The binder covers a patch of strands and a connecting loop on a DUF2147 domain-containing protein from Rhodobacterales, where two valines and a proline form a nonpolar surface bordered by charged and polar side chains.

Target sequence: MPSGLGVLLVGDVPVKKLYLTSLFLIFMTTQALARDPVLGVWQAPPDRKGQIGHIQISPCGSMLCGTIIQAYDPSGKEVVTPNVGKRLFWNMKVEGAGAYGGGRVFVPAHNREYDAAMKLQGQKLSVKGCVGPVCQGQVWTRVR

Starting minibinder: MNLSPEGRKIYKEYAKKVRAGIKKGKKEGVSKKEMLNLIKNMPEQNIKDEDVKKELVKLAKKLL

Co-folded model of the target and the binder:
Amino acid sequence: MPSGLGVLLVGDVPVKKLYLTSLFLIFMTTQALARDPVLGVWQAPPDRKGQIGHIQISPCGSMLCGTIIQAYDPSGKEVVTPNVGKRLFWNMKVEGAGAYGGGRVFVPAHNREYDAAMKLQGQKLSVKGCVGPVCQGQVWTRVR
Amino acid sequence: MNLSPEGRKIYKEYAKKVRAGIKKGKKEGVSKKEMLNLIKNMPEQNIKDEDVKKELVKLAKKLL
């Protein structure tokens, strides 16, 4: 009666199937945020002193953060400022169709946080801080 | 106020935003000076009608 031995030979199908399914699911969930088109380095417009900052947008948990990674003076020379290394915005969520929202931004000149949102359009990123529907913004350009 | 019909339409839309922003700013401790600066520099600065801009700032000063 060979019927009982057939059950033991089915072991490779469930194990291989489970392994491939689990690997596929893990791979898909971790890749979604890491591939967001807003990731990278962006250049903000000059501030009141003519200084230009480069902001790295990267994942921070399940959300997005922006960190000031470099500053330049009006002549284009790299400068060290207290703001380099500091998180400029945080808790930014992907909203789809190039929209990002629900974040917070710190504005050093005001010494205040505001609600933050962004809109990606090609190589330009509109970044804004808001008090309710009253907003001010900047357009950042991609560096890399 | 002495606004054109087009200016009045724009004013009505943005006045709603000014009122809502001031209400939220008061709750969050945004100062009168900060709130006025935000209102003066809203993206609707693309509105070319300076009379509309003046009326929005006048409204903001009244509410703050």

The binder has 64 residues, so every residue numbered above 100 belongs to the target. Structures and outcomes alike come from computational prediction, with nothing measured in a laboratory. Each variant is built on and compared with the current lead, initially the starting design.

## Variant 1: p.Leu38Lys

Leu38, in the binder's second helix, rests against target Val131. Think of p.Leu38Lys as a large downgrade to predicted binding. No reliable bound arrangement emerges, probably because burying a charge against valine is costly. The starting design stays.

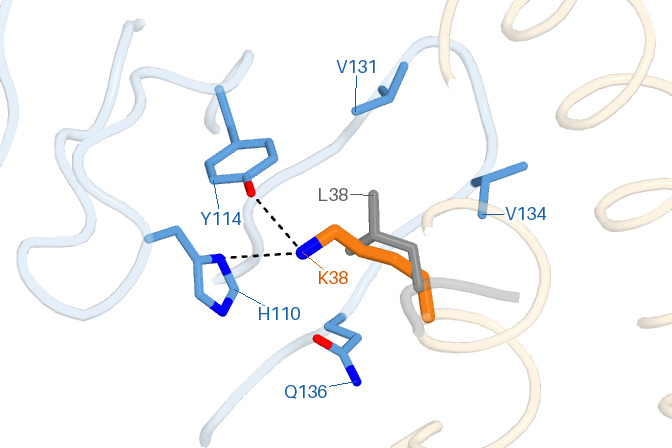
The p.Leu38Lys site, with the old side chain gray, the new one orange, and target residues including Val131 blue. Here and below, any dashes link polar atoms that lie close in one sampled model; the text goes by what most predictions agree on, which may be fewer bonds.

## Variant 2: p.Glu34Asn

Glu34, in the second helix, forms a salt bridge with target Arg112. With p.Glu34Asn in place, predicted binding is stronger, and this variant becomes the current lead. Asn34 lies against His110 and hydrogen-bonds to its backbone, while Leu38 gains His110 and Tyr114. The shorter, neutral side chain may let the helix settle closer, outweighing the loss of both the salt bridge and Gly29's backbone hydrogen bond to Arg112.

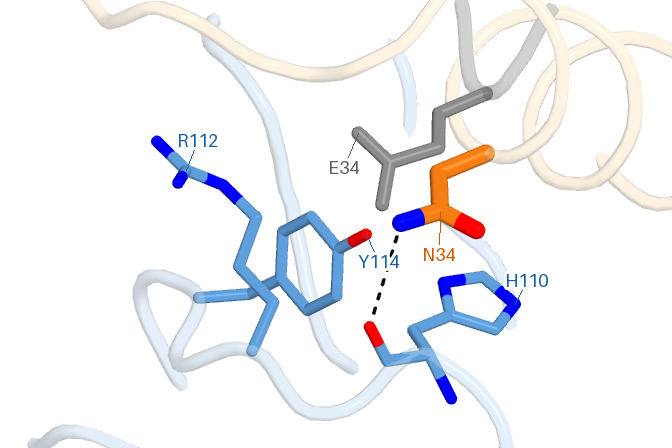
The p.Glu34Asn site with target His110, Arg112 and Tyr114.

## Variant 3: p.Val30Trp

Val30, in the loop between the binder's helices, touches target Arg112. The prediction is that p.Val30Trp leaves the binder holding the target far less tightly, and the edit is dropped. The complex can no longer be modelled with confidence, suggesting that an indole is too bulky here.

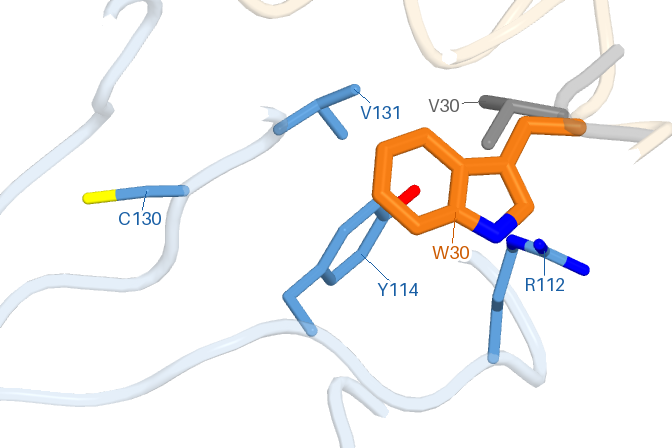
The p.Val30Trp variant laid onto the earlier pose, with target Arg112, Tyr114 and Val131.

## Variant 4: p.Asn37Ser

Asn37, in the second helix, leans on target His110 and hydrogen-bonds to it. If p.Asn37Ser is introduced, the target is expected to find the binder a tighter partner, so the edit is kept. Serine retains the hydrogen bond without the packing, perhaps satisfying the histidine with less crowding.

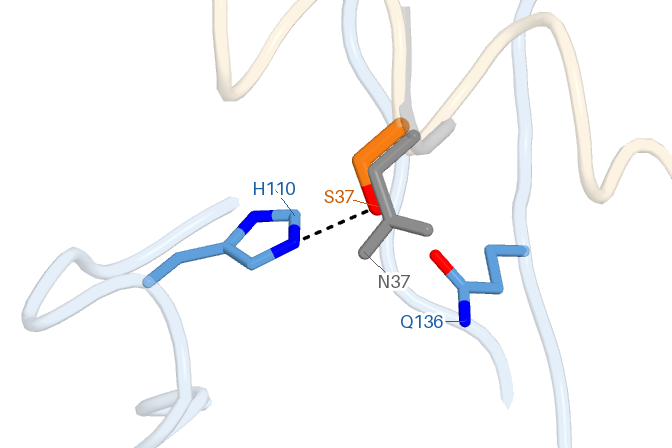
The p.Asn37Ser site with target His110 and Gln136.

## Variant 5: p.Leu38Ile

Leu38 now contacts target His110, Tyr114 and Val131. Computed binding, given p.Leu38Ile, stays about level, and leucine remains. Isoleucine trades Val131 for Val134, Cys135 and Gln136; Val30 gains Tyr114, while Met35 and Ile39 lose Val134. The isomer seems to redistribute packing without improving it.

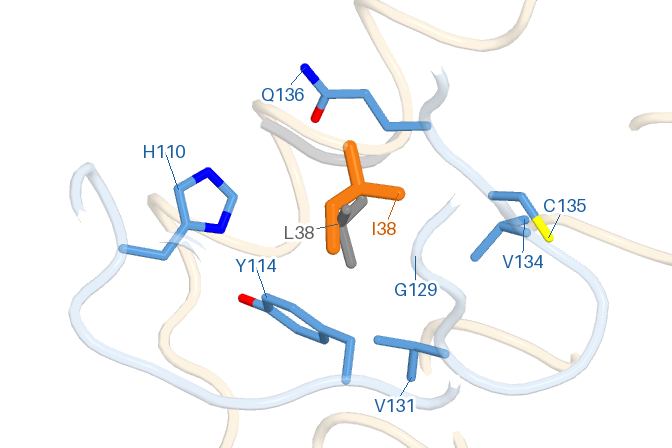
The p.Leu38Ile site with target His110, Tyr114, Val131 and Val134.

## Variant 6: p.Val30Glu

Val30 offers a small nonpolar surface to target Arg112. Think of p.Val30Glu as a severe downgrade to modelled binding; it is discarded. Glutamate gains a salt bridge to Arg112 and a hydrogen bond to Tyr114, but Glu28 loses its backbone hydrogen bond to Arg112 and Met35 leaves Val134. The new bonds may not repay these losses and the cost of desolvating a carboxylate.

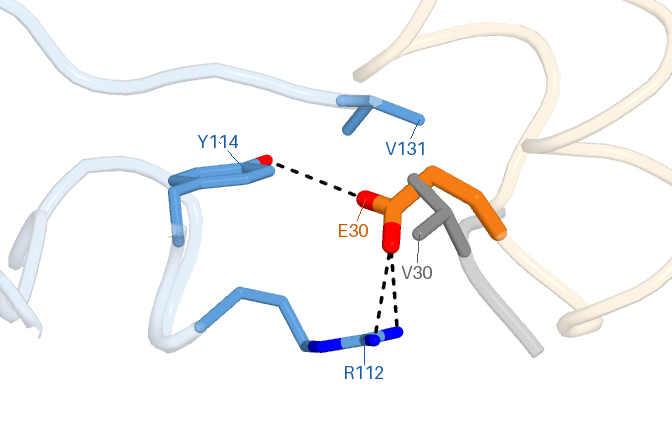
The p.Val30Glu site with target Arg112, Tyr114 and Val131.

## Variant 7: p.Asn34Glu

Asn34 touches target His110 and bonds to its backbone; this edit restores the original glutamate. With p.Asn34Glu in place, predicted binding is much weaker than for the current lead, so asparagine stays. The Arg112 salt bridge and Gly29's hydrogen bond return, but Ser37 loses His110, and Leu38 loses His110 and Tyr114. Position 34 apparently governs how its helical neighbours sit.

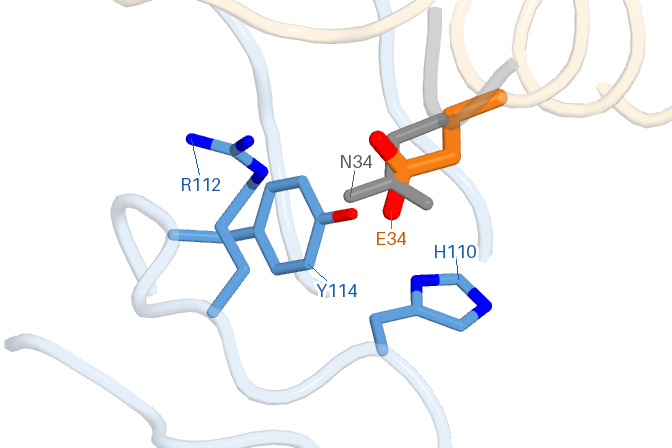
The p.Asn34Glu site with target His110, Arg112 and Tyr114.

## Variant 8: p.Lys17Leu

Lys17, in the first helix, lies against Pro133 in the target's loop. By prediction, p.Lys17Leu leaves the binder attached less tightly, and lysine is retained. Leucine still meets Pro133, and Pro43 gains Cys135 and Gln136, so the contacts do not explain the decline.

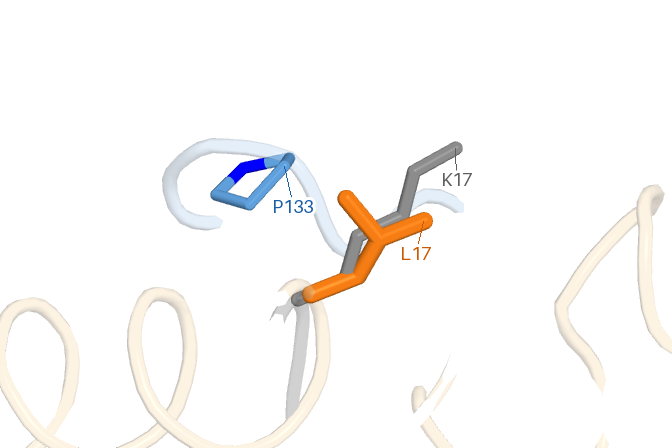
The p.Lys17Leu site with target Pro133.

## Variant 9: p.Gly29Gln

Gly29, in the binder's loop, only grazes target Arg112. If p.Gly29Gln is introduced, the target is expected to find an essentially unchanged partner, and the current lead stands. Glutamine makes equally little contact, suggesting that its side chain adds nothing to the interface.

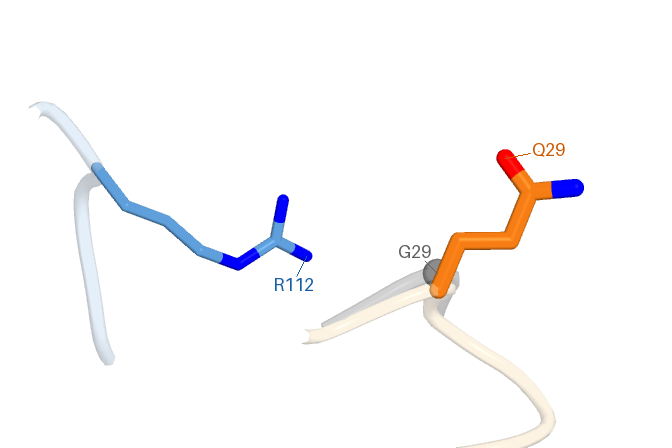
The p.Gly29Gln site with target Arg112.

## Variant 10: p.Asn41Gly

Asn41, in the second helix, rests on target Gln136. Modelled binding, given p.Asn41Gly, stays roughly level, and the edit is not adopted. Glycine merely brushes Cys135 and Gln136, so the lost packing probably contributes little in this design.

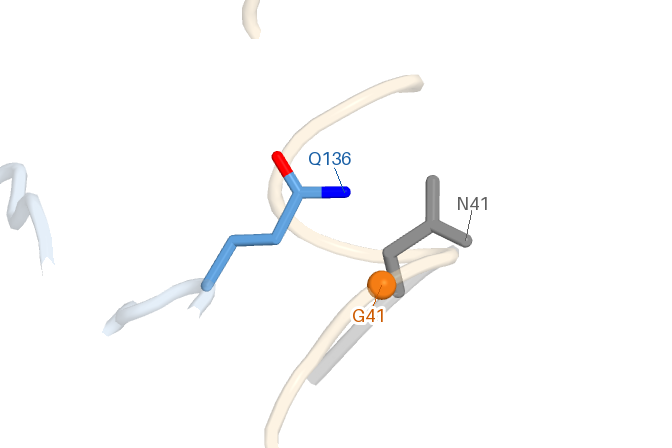
The p.Asn41Gly site with target Gln136.

## Variant 11: p.Pro43Leu

Pro43, in the second helix, makes marginal contact with target Cys135. Think of p.Pro43Leu as an upgrade to predicted binding, and one that joins the current lead. Leucine has no consistent target contact, yet Asn41 now hydrogen-bonds to Gln136, Gln45 bonds to the Gly137 backbone, and Val30 reaches Tyr114. Proline lacks the amide hydrogen needed for helical bonding, so replacing it may let the helix position other residues better.

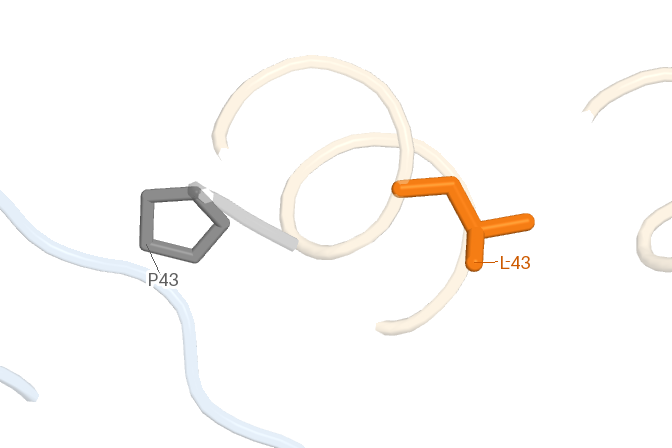
The p.Pro43Leu site, with the old binder laid onto the new pose and no target residue near enough to draw.

## Variant 12: p.Leu38Tyr

Leu38 now sits among target His110, Tyr114, Val131 and Gln136. With p.Leu38Tyr in place, computed binding is far weaker than for the current lead, which is kept. Tyrosine reaches additional residues, including Gly129 and Val134, but loses Val131, and Asn34 loses its bond to the His110 backbone. The larger ring probably pushes the helix out of position.

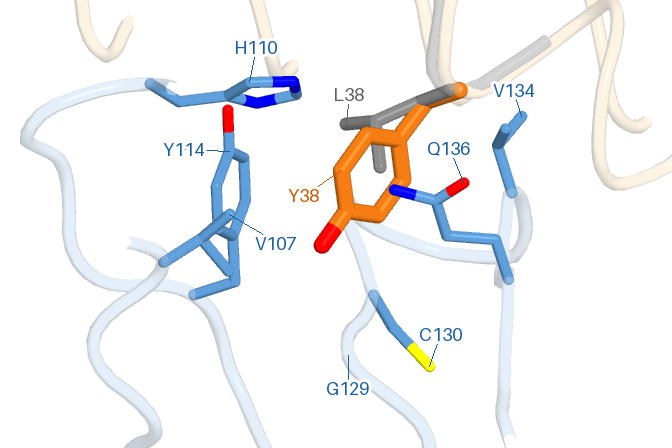
The p.Leu38Tyr site with target His110, Tyr114, Gly129, Val134 and Gln136.

## Variant 13: p.Val18Leu

Val18, in the first helix, scarcely reaches target Val134. The prediction is that p.Val18Leu leaves the binder holding on about as tightly, so valine stays. Leucine is similarly peripheral, which may be why its extra carbon makes little difference.

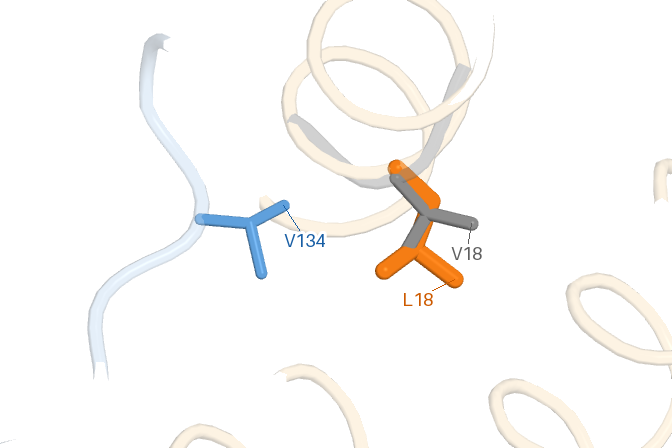
The p.Val18Leu site with target Val134.

## Variant 14: p.Met35Tyr

Met35, in the second helix, spans target Val131 and Val134. If p.Met35Tyr is introduced, the target is expected to find a much looser partner, and the edit is rejected. Tyrosine makes no lasting target contact, and Leu38 loses His110. A flexible methionine can presumably mould itself to both valines where a rigid ring cannot.

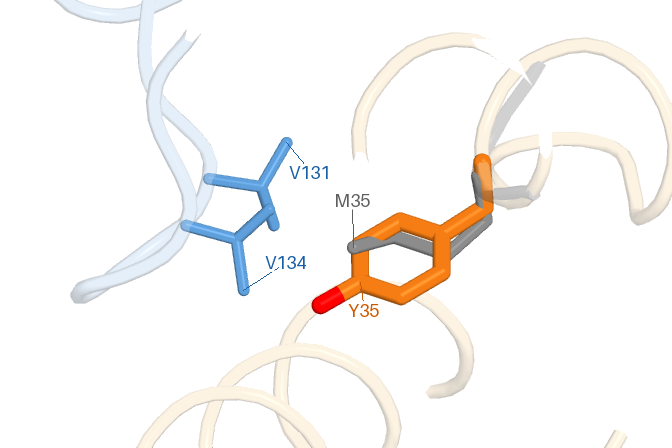
The p.Met35Tyr site with target Val131 and Val134.

## Variant 15: p.Val30Ile

Val30 now touches target Arg112 and Tyr114. Predicted binding, given p.Val30Ile, holds about level, leaving the current lead unchanged. Isoleucine keeps both contacts and adds Val131, so the site seems to accommodate one more aliphatic carbon without rewarding it.

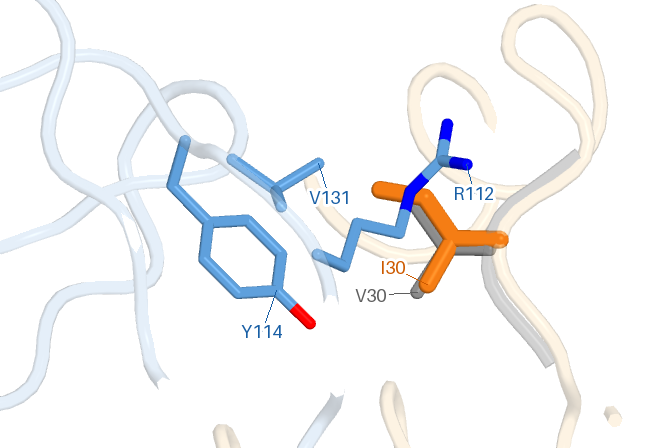
The p.Val30Ile site with target Arg112, Tyr114 and Val131.

## Variant 16: p.Ile39Ser

Ile39, in the second helix, leans on target Val134. Think of p.Ile39Ser as a neutral edit for modelled binding; it is not carried forward. Serine nearly loses the contact, but Met35 and Met42 may cover that valine sufficiently.

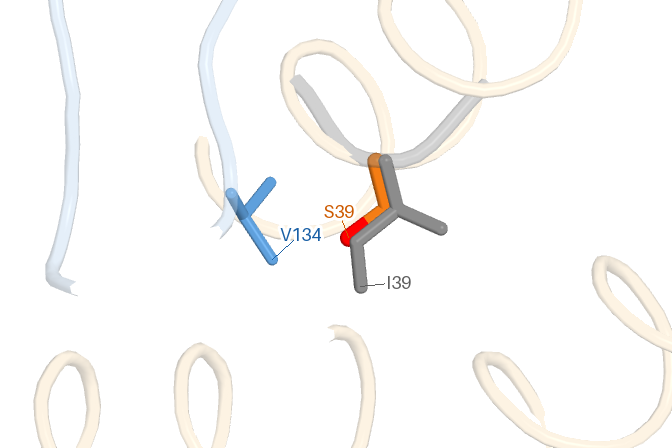
The p.Ile39Ser site with target Val134.

## Variant 17: p.Asn34Val

Asn34 both contacts target His110 and hydrogen-bonds to its backbone. With p.Asn34Val in place, predicted binding is weaker than for the current lead, and asparagine remains. Valine still touches His110, but its side chain cannot hydrogen-bond; Val30 also loses Tyr114, and Leu38 loses Val131. Packing alone appears insufficient to anchor this part of the helix.

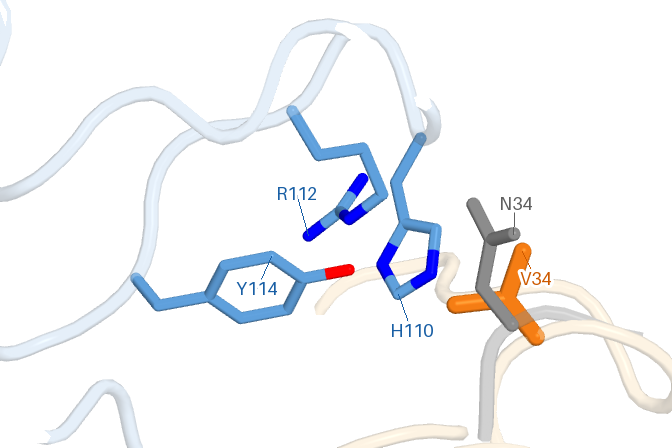
The p.Asn34Val site with target His110, Arg112 and Tyr114.

## Variant 18: p.Asn34Glu

Glutamate again replaces the asparagine bonded to target His110, now with Leu43 present. By prediction, p.Asn34Glu leaves the binder far less tightly bound, and it is discarded. Glutamate forms a salt bridge with Arg112 and a hydrogen bond with Tyr114, while Val30 loses Tyr114 and Leu38 loses His110. Pairing with the arginine again seems to draw the helix away from the histidine.

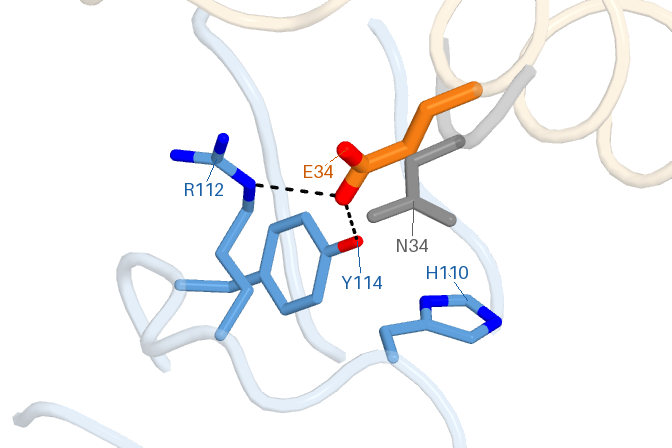
The p.Asn34Glu site with target His110, Arg112 and Tyr114.

## The resulting design and the target's preferences

The best design carries p.Glu34Asn + p.Asn37Ser + p.Pro43Leu. Its interface is modelled with confidence, and its predicted binding is far better than that of the starting design.

Final sequence: MNLSPEGRKIYKEYAKKVRAGIKKGKKEGVSKKNMLSLIKNMLEQNIKDEDVKKELVKLAKKLL

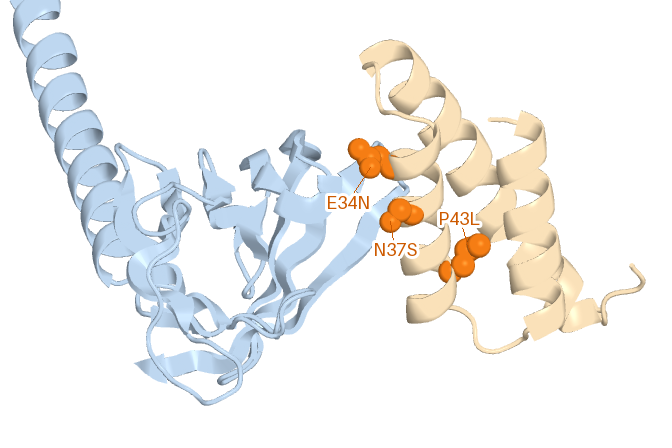
The final complex, with the target pale blue, the binder pale orange, and side chains that differ from the start as orange spheres.

The predictions favor a nonpolar centre of closely matched size: leucine or isoleucine at binder position 38, flexible methionine at 35 across target Val131 and Val134, and valine or isoleucine at 30 beside Arg112 and Tyr114. At target His110 they favor short, neutral hydrogen-bonding partners, namely Asn34 and Ser37. Leucine is preferred to proline at 43, apparently through its effect on the helix, and lysine to leucine at 17. Positions 18, 29, 39 and 41 tolerate the single edit tried at each.

The edits to avoid are large aromatic rings at 30, 35 and 38, lysine at 38, glutamate at 30 or 34, and valine at 34. On this surface, a new salt bridge to Arg112 is not predicted to compensate for disturbing the packing and hydrogen bonds around it.